Nanobody substitutions against a halobacterial output domain

The target is a halobacterial output domain-containing protein from Natronorubrum: MSQLDSLEEGGTILLQSADEVEFDEQHERYRVSYDPSVDDTSLAVVTAIGVASRTDPTRLPPLYDAVDPTALDSIFSEAQNSCQVSFRYTDFDVTVSDIGVVTCTPVTAE

The starting nanobody, numbered sequentially along its chain, is: QVQLQESGGGLVQAGGSLRLSCAASGNISRFLAIGWYRQAPGKEREFVAAIYVGGWTRYADSVKGRFTISRDNAKNTVYLQMNSLKPEDTAVYYCASGNDKYWGQGTQVTVSS

Folding the sequences together gives this model.
């Protein structure tokens, strides 16, 4: 039962390498640090957007509409350096760095 | 180092209510999530509920509709409101950080029939 809950929900167990969330008021961006050898990058992305948008990740539009989640996960599970991916998902510009940081910046022009 | 301290446990009759508190020594808004777990004698520790800094919550199926988790950032405290308690809710309840790294000492909840 608990394993099934962790597979179907964005609970604590699903993003095990992230502990803290940072909000940078100067740049209006949220940053989540994670370990891509432990957690899938796609899970880190939807979690970061959930925090930034105050929306349950299970209610977000499918990430697949913005980027291939399997390809995203593969790129960062094997990357050692010099890899950064940027894309738009929902109302945010998302940047994922090879050092295990997801950055979410609102797209709206104010 | 973050320290978590549970309180509010006790003995209650079936159908009753209790509110557990989890006080943190540091700023709880920096954590992705804070959660509650419980362990009954002879059983494995199980997930109960979690609240994420983004405001959404998660509940185990066994407590959904009866328990409500909430957070007060000004007091650095997370609450678990437990209603319609059943004898099977009897356990030691633990508060934990989102990555399960920091745990409180636990508070006993006993529900009598």
């Amino acid at each position: 039962m608990s394993q099934l809950d962790s597979l179907e929900e964005g609970g604590t167990i699903l993003l095990q390498s992230a502990d803290e969330v940072e909000f940078d008021e100067q740049h209006e961006r949220y940053r989540v640090s994670y370990d891509p050898s432990v957690d899938d990058t796609s899970l880190a992305v939807v979690t970061a957007i959930g925090v930034a948008s105050r929306t349950d990740p299970t209610r977000l539009p499918p990430l697949y509409d913005a980027v291939d989640p399997t390809a995203l996960d593969s790129i960062f599970s094997e990357a050692q350096n010099s890899c950064q991916v940027s894309f738009r998902y929902t109302d945010f510009d998302v940047t994922v760095s090879d050092i295990g940081v997801v950055t979410c910046t609102p797209v709206t022009a104010e | 180092q973050v320290q978590l301290q549970e309180s509010g446990g006790g003995l209650v009759q079936a159908g009753g209510s209790l509110r557990l508190s989890c006080a943190a020594s540091g700023n709880i808004s920096r954590f992705l999530a804070i959660g509650w777990y419980r362990q009954a004698p002879g059983k494995e520790r199980e997930f109960v509920a979690a609240i994420y800094v983004g405001g959404w919550t998660r509940y185990a199926d066994s407590v959904k509709g009866r328990f409500t988790i909430s957070r007060d950032n000004a007091k650095n405290t997370v609450y678990l409101q437990m209603n319609s308690l059943k004898p099977e809710d009897t356990a030691v309840y633990y508060c934990a950080s989102g990555n399960d790294k920091y745990w409180g000492q636990g508070t006993q909840v006993t529900v009598s029939s």

All structures and binding outcomes here are computed predictions, and none has been measured.

1. Could L32F/G54D/Y59H boost the binder's affinity for the target? No, binding is predicted to drop, so the starting nanobody remains the template, the best design so far. Its Leu32, in CDR1, nestles against the target's Leu15, Val21 and Thr47 and makes a backbone hydrogen bond with Asp19. In CDR2, Gly54 only grazes the target and Tyr59 has no lasting contact. The mutant has no reliable pose, so any explanation is a guess, but a phenyl ring may be too bulky for the leucine's niche.

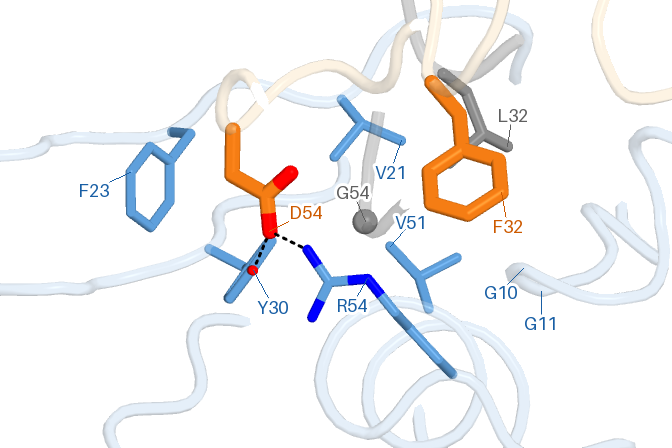
L32F and G54D near the target's Val21, Phe23, Val51 and Arg54, with old side chains in gray, new ones in orange and target residues in blue. Dashes in these pictures mark polar contacts in a single prediction; only those that persist from model to model count as bonds in the text.

2. Say we engineer F31R/T57A/D100S into the binder. Gain, loss or no real change? A predicted gain, and this mutant becomes the template. In CDR1, Phe31 rests on the target's Asp19, whereas Arg31 forms salt bridges with both Asp19 and Glu20. Neither Ala57 in CDR2 nor Ser100 in CDR3 holds a contact. Removing the binder's Asp100 could also ease repulsion from this acidic loop, so the credit cannot go to the arginine alone.

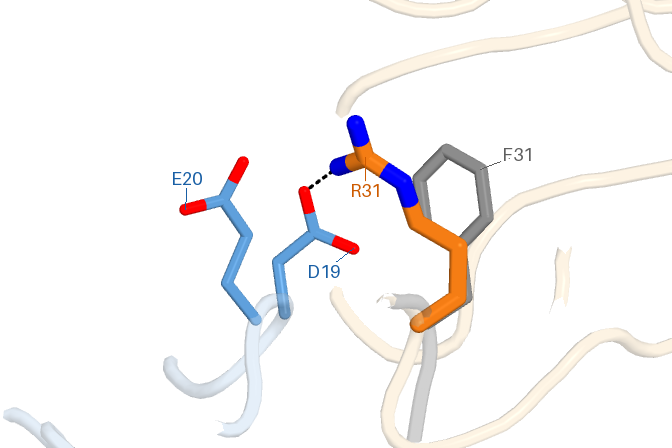
F31R beside the target's Asp19 and Glu20.

3. Is R31F/N99G a stronger or weaker binder than the template? Stronger, by prediction, and both substitutions carry forward. The restored Phe31 gives up the salt bridges and only brushes the target. In CDR3, however, Gly99 makes backbone hydrogen bonds with the target's Ala18 and Asp19, which Asn99 hardly reaches. The backbones of the binder's Ser100 and Lys101 also bond to Asp19, though Leu32 slips off the target's Leu15. Glycine probably lets CDR3 settle closer to the target loop.

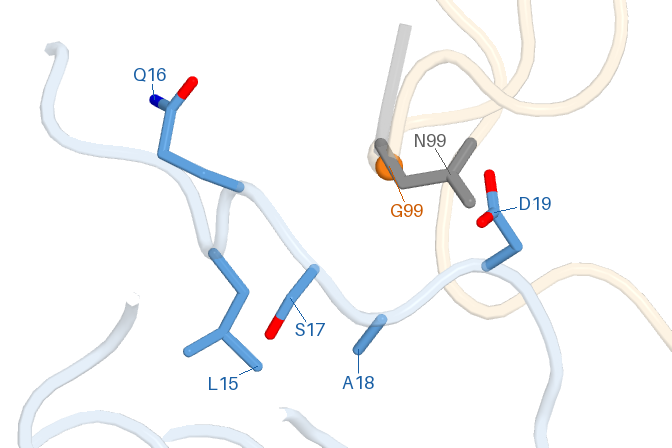
N99G alongside the target's Leu15 through Asp19.

4. Claim: Y52E/S97T/Y102V and the template bind about equally. True or false? False; the mutant is predicted to bind worse. The template's Tyr52, in CDR2, lies against the target's Leu14 and Thr47, while CDR3's Ser97 and Tyr102 hydrogen-bond to Asp19 and Glu20 respectively. The mutant docks differently, with Glu52 against the target's Pro62 and Leu63 and bonded to the backbone of Leu63 and Tyr64. Thr97 and Val102 hold nothing, and the new contacts apparently fail to replace the old.

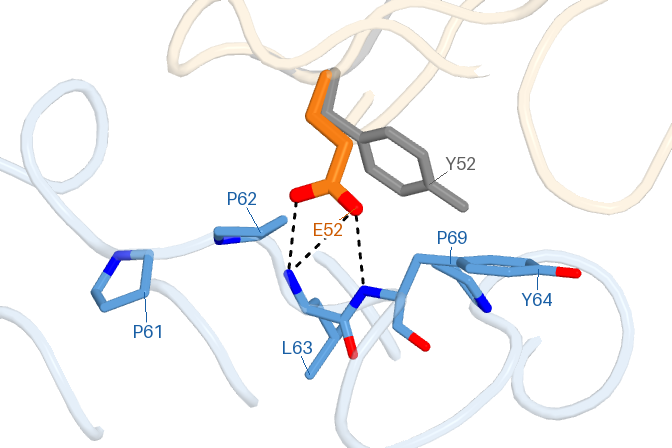
Y52E with the target's Pro61 through Tyr64 and Pro69, the old binder superimposed on the new pose.

5. In terms of binding, is R30G/K101R an improvement or a regression? A large predicted regression, with no dependable pose. The template's Arg30, in CDR1, forms a salt bridge with the target's Glu20 and pairs backbones with Val21. Glycine cannot make that bridge and may loosen the loop. Arg101 keeps the charge of CDR3's Lys101, but its broader tip may fit less well against the target's Asp19.

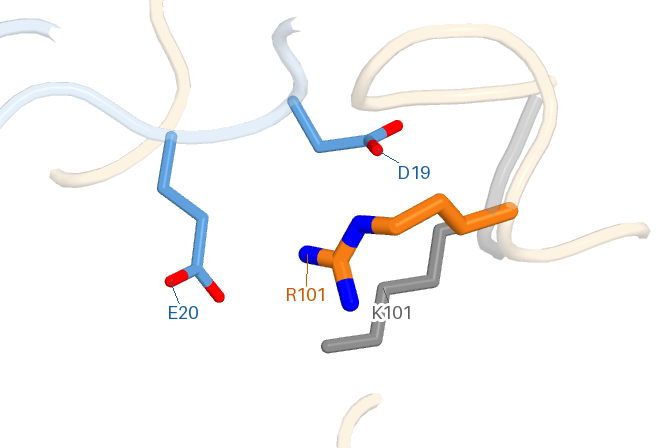
K101R near the target's Asp19 and Glu20, with the mutant overlaid on the template's pose.

6. Could Y52R/G54Q/G98Q cost the binder some of its grip? Yes, the predicted grip loosens sharply, and no convincing pose emerges. Arg52 puts a charge where the tyrosine ring covers the target's Leu14 and Thr47. The binder's two glycines sit at the surface, Gly54 just touching the target's Val51 and Arg54, and CDR3's Gly98 skimming Leu15, Ala18 and Asp19. There may be no room for glutamine at either.

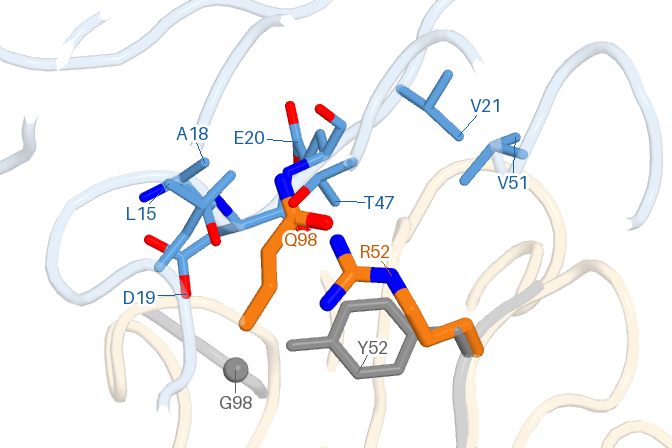
Y52R and G98Q among the target's Leu15, Asp19, Thr47 and Val51, with the mutant placed in the template's pose.

7. Could G98R/S100A strengthen binding? No, it likely weakens it. Arg98 does make new contacts, leaning on the target's Leu14 and hydrogen-bonding to the backbone of Leu15. But the rest of CDR3 pays: Gly99 loses its bond to the target's Ala18, and Ala100 and Lys101 no longer bond to Asp19. The long side chain may lever the loop away, although the alanine could contribute too.

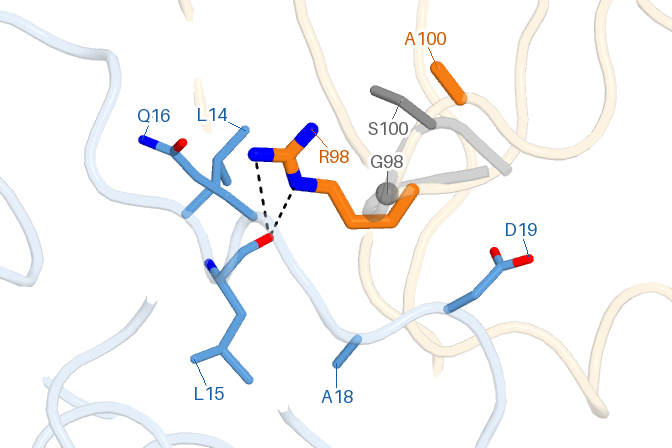
G98R and S100A with the target's Leu14, Leu15, Gln16, Ala18 and Asp19.

8. Suppose we put R30S/Y52L/K101R into the binder. Gain, loss or no real change? A heavy predicted loss, without a trustworthy pose. Ser30 cannot form a salt bridge with the target's Glu20, and Leu52, though hydrophobic, lacks the flat ring that spans the target's Leu14 and Thr47. As in mutant 5, K101R arrives together with the removal of Arg30, so its own effect stays unknown.

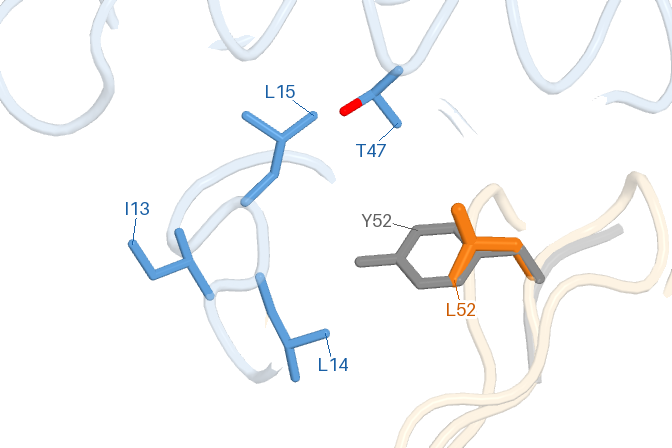
Y52L by the target's Ile13, Leu14, Leu15 and Thr47, with the mutant overlaid on the template's pose.

9. Is G99F/S100R stronger or weaker than the template? Much weaker, according to the prediction. Phe99 lies along the target's Gln16, Ser17 and Ala18 but lacks the glycine's backbone hydrogen bonds, and Arg100 merely grazes Gln16 where Ser100 bonds to Asp19. The binder's Lys101 and Tyr102 also lose their hydrogen bonds to the target's Asp19 and Glu20. A ring on this polar loop seems a poor trade for close backbone contact.

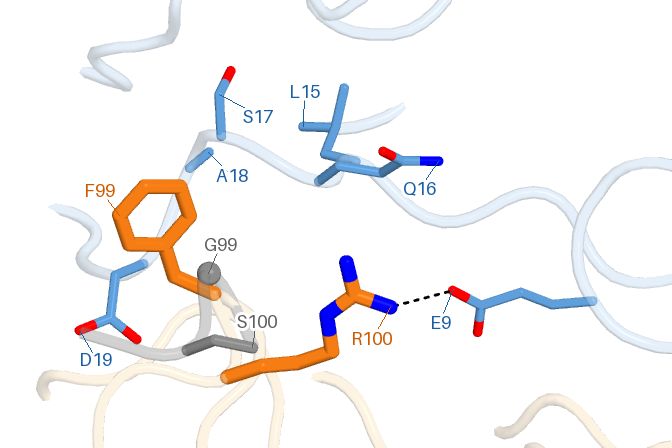
G99F and S100R beside the target's Leu15 through Asp19.

10. Claim: R30K/R58A/S100G binds about as well as the template. True or false? False; it is predicted to bind far worse. Lys30 preserves the links to the target's Glu20 and Val21, and Gly100 keeps the backbone bond to Asp19. The clearest change is in CDR2, where Arg58 forms a salt bridge with the target's Asp56 and rests on Leu14, while Ala58 touches only Thr12. That missing bridge is the leading suspect, though the binder's Tyr102 also loses its bond to Glu20.

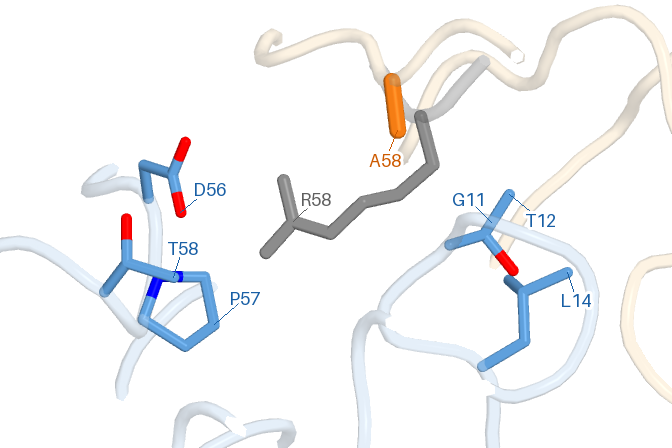
R58A with the target's Thr12, Leu14 and Asp56.

11. Is F31W/Y52N/S97I an improvement or a regression? A severe regression in predicted binding, and the pose becomes uncertain. Asn52 is small and polar, an unlikely cover for the target's Leu14 and Thr47. Ile97 has no hydroxyl to repeat the serine's hydrogen bond with the target's Asp19, and Trp31 adds bulk at a lightly touching position. Any of these could be responsible.

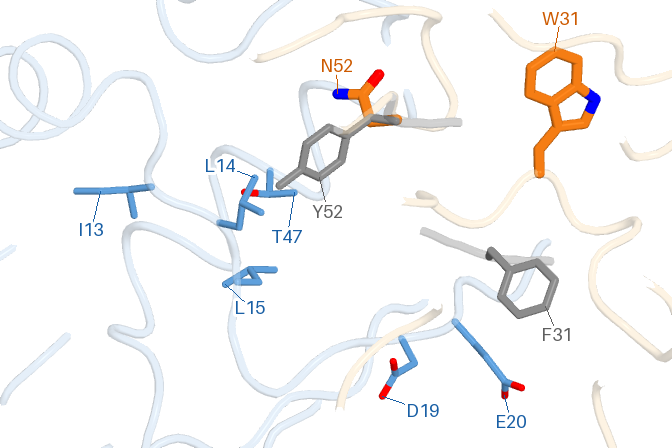
Y52N and F31W near the target's Leu14, Thr47, Asp19 and Glu20, with the mutant set onto the template's pose.

12. Could S97D/G99P/S100I loosen the binder's hold? Yes, the modelled hold weakens drastically, leaving no credible pose. In the template, all three CDR3 residues hydrogen-bond to the target's Asp19. Asp97 would set one negative charge against another, Pro99 has no backbone NH to donate, and the branched Ile100 may restrict the loop further.

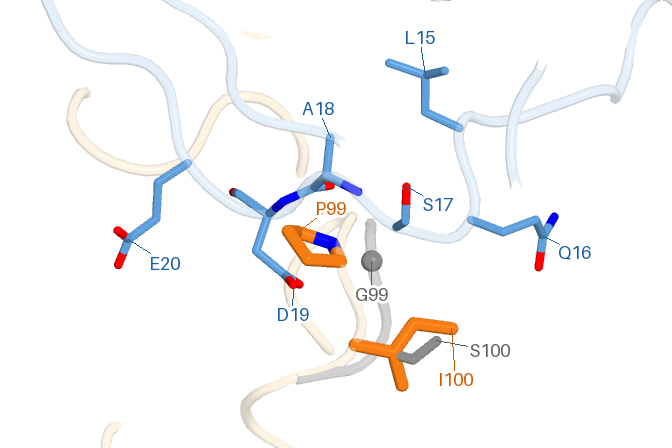
G99P and S100I along the target's Leu15 through Glu20, with the mutant superimposed on the template's pose.

13. Could R30Y/Y59F/G99S raise affinity? No, it likely lowers it. Tyr30 keeps the backbone pairing with the target's Val21 but forfeits the Glu20 salt bridge, and the binder's position 59 stays marginal with either ring. Ser99 bonds to the target's Asp19 through both backbone and side chain, yet the bond to Ala18 goes, as do those from the binder's Ser100 and Lys101 to Asp19. Even a small side chain here may disturb its neighbors.

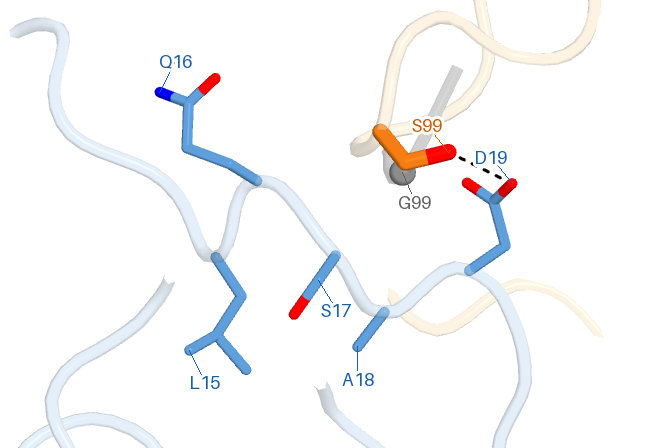
G99S next to the target's Leu15 through Asp19.

14. Say we introduce Y52F/S97R/S100R. Gain, loss or no real change? A predicted gain, making this the new template. Phe52 covers the target's Leu14 and Thr47 just as tyrosine does, so the hydroxyl seems dispensable. Arg97 turns a hydrogen bond with the target's Asp19 into a salt bridge, while Arg100 only brushes Gln16. The binder's Gly99 loses its backbone bonds, but Gly98 gains one to Asp19, and Phe31 and Leu32 settle onto the target's Glu20 and Leu15. The bridge is a plausible driver, though it is not tested alone.

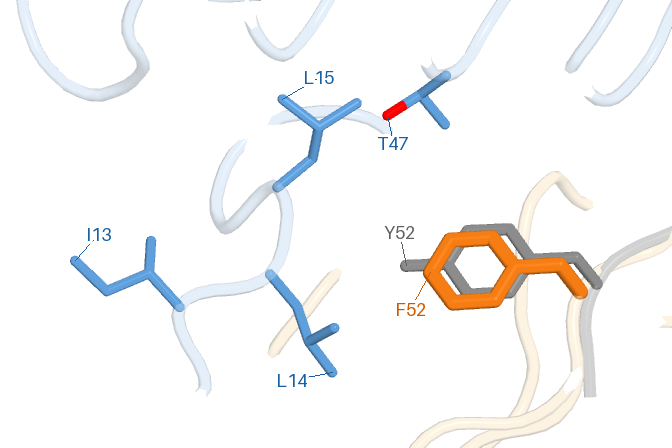
Y52F against the target's Ile13, Leu14, Leu15 and Thr47.

15. Is R58H/R97I stronger or weaker than the new template? Far weaker, as modelled. His58 touches the target's Ile13 instead of pairing with Asp56, and Ile97 sits against Asp19 with no charge to offer. Hydrophobic contacts fade as well: the binder's Leu32, Phe47 and Phe52 come off the target's Leu15, Leu14 and Thr47 respectively. The salt bridges may help hold this packing in place.

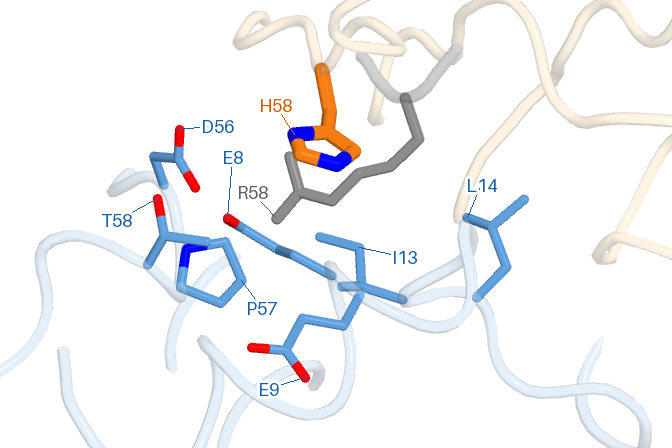
R58H near the target's Ile13, Leu14 and Asp56.

16. Claim: F52W/G98M/G99W and the template bind about equally. True or false? False; predicted binding is much worse, with no reliable pose. Trp52 stays aromatic but may be too large for the patch at the target's Leu14 and Thr47. Met98 and Trp99 add bulk where the CDR3 backbone runs close to the target's Leu15 through Asp19, so crowding is a reasonable guess.

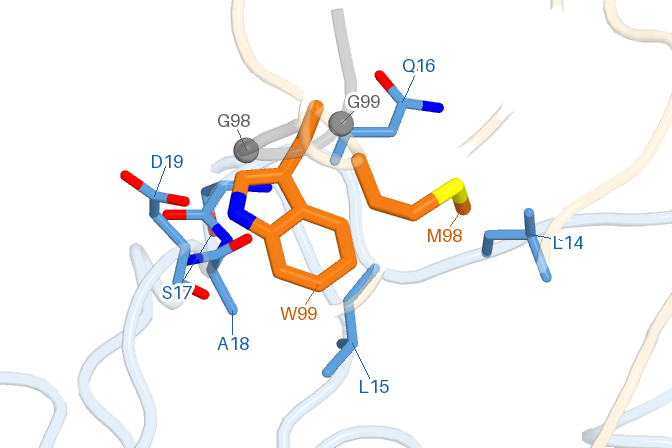
G99W and G98M by the target's Leu14 through Asp19, with the mutant overlaid on the template's pose.

17. For binding, is R58E/G99A an improvement or a regression? A steep predicted regression, and the mutant finds no settled pose. Glu58 reverses the charge facing the target's Asp56, which should turn attraction into repulsion. Ala99 adds just a methyl group near the target's Leu15, Gln16 and Ala18, and its share of the loss cannot be separated out.

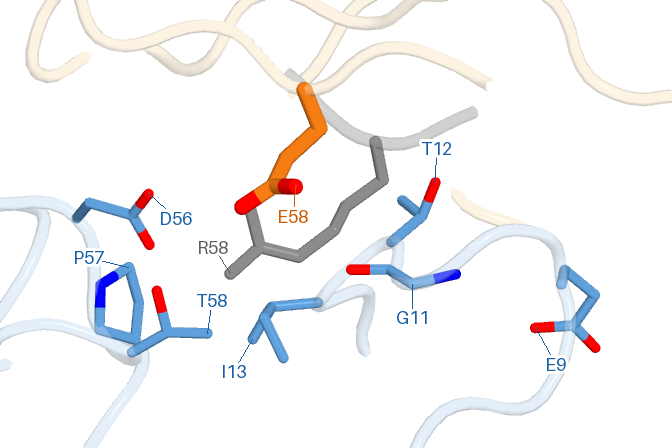
R58E near the target's Asp56, Pro57 and Thr58.

18. Could R30S/R97S cost the binder some grip? Yes, the predicted grip loosens. Ser30 retains the backbone pairing with the target's Val21 and Ser97 hydrogen-bonds to Asp19, but the salt bridges to Glu20 and Asp19 are gone. The binder's Gly99 regains its backbone bonds and Arg100 bonds to the target's Gln16, while Gly98, Phe31 and Leu32 each lose a contact. Neutral hydrogen bonds apparently do not make up for the charges.

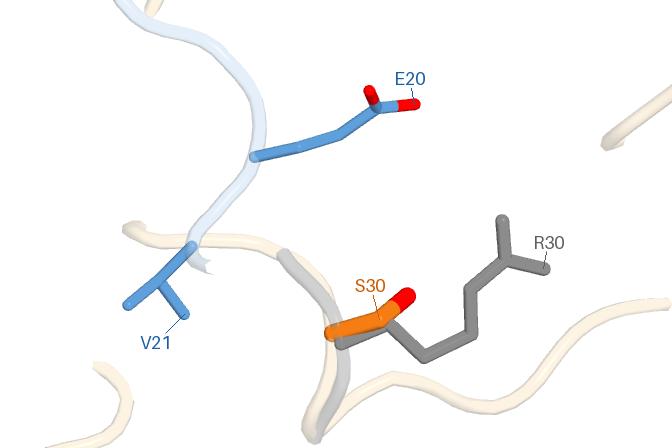
R30S beside the target's Glu20 and Val21.

19. Could F31M/G54D boost binding? No, it likely cuts binding sharply, and no dependable pose remains. Flexible Met31 replaces a ring that rests on the target's Asp19 and Glu20. Asp54 puts a side chain where glycine skims the target's Val51 and Arg54, and the nearby positive charge brings no evident rescue. Since the binder's position 31 has also accepted arginine, the lost glycine is the likelier culprit.

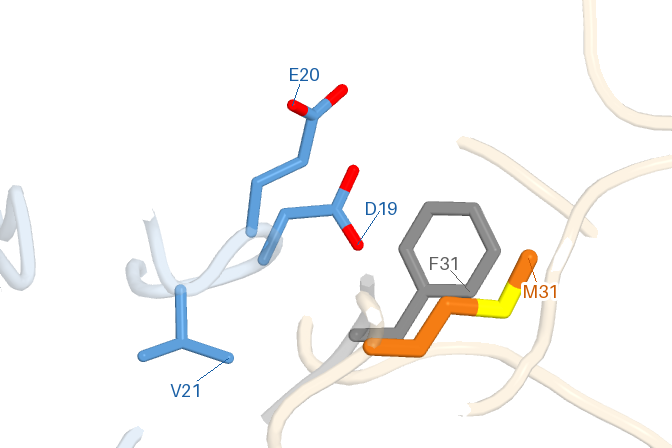
F31M by the target's Asp19, Glu20 and Val21, with the mutant placed in the template's pose.

The best design overall is mutant 14, which differs from the start by Y52F/T57A/S97R/N99G/D100R. It has a confidently modelled interface and is predicted to bind far better than the starting nanobody.

Its sequence is: QVQLQESGGGLVQAGGSLRLSCAASGNISRFLAIGWYRQAPGKEREFVAAIFVGGWARYADSVKGRFTISRDNAKNTVYLQMNSLKPEDTAVYYCARGGRKYWGQGTQVTVSS

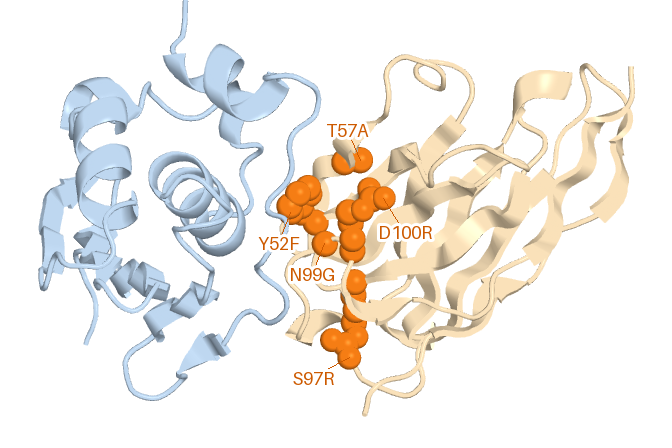
The whole final complex, with the target in pale blue, the binder in pale orange and side chains that differ from the start as orange spheres.

The predictions favor a binder that meets this target's acidic residues with positive charge: Arg30 for the target's Glu20, Arg97 for Asp19 and Arg58 for Asp56. Every mutant that replaces one of these arginines fares worse, although each carries other substitutions too.

They also favor well-fitted hydrophobic side chains. The binder's Leu32 sits on the target's Leu15 and Thr47, and phenylalanine or tyrosine at position 52 spans Leu14 and Thr47, with framework Phe47 and CDR2's Ala50 also covering Leu14. The binder's Val53 and Trp56, never varied, rest on the target's helical Val51, with the tryptophan extending over Gly50 and Thr55 through Pro57.

Finally, the predictions favor close backbone contact with the target's loop, through the binder's Arg30, Leu32, Gly98 and Lys101, and glycine at binder positions 54, 98 and 99. Positions 31 and 100 appear more forgiving. What they suggest avoiding is bulk at those glycines, acidic residues facing the target's Asp19 or Asp56, and charged, small or oversized replacements for the binder's ring at position 52.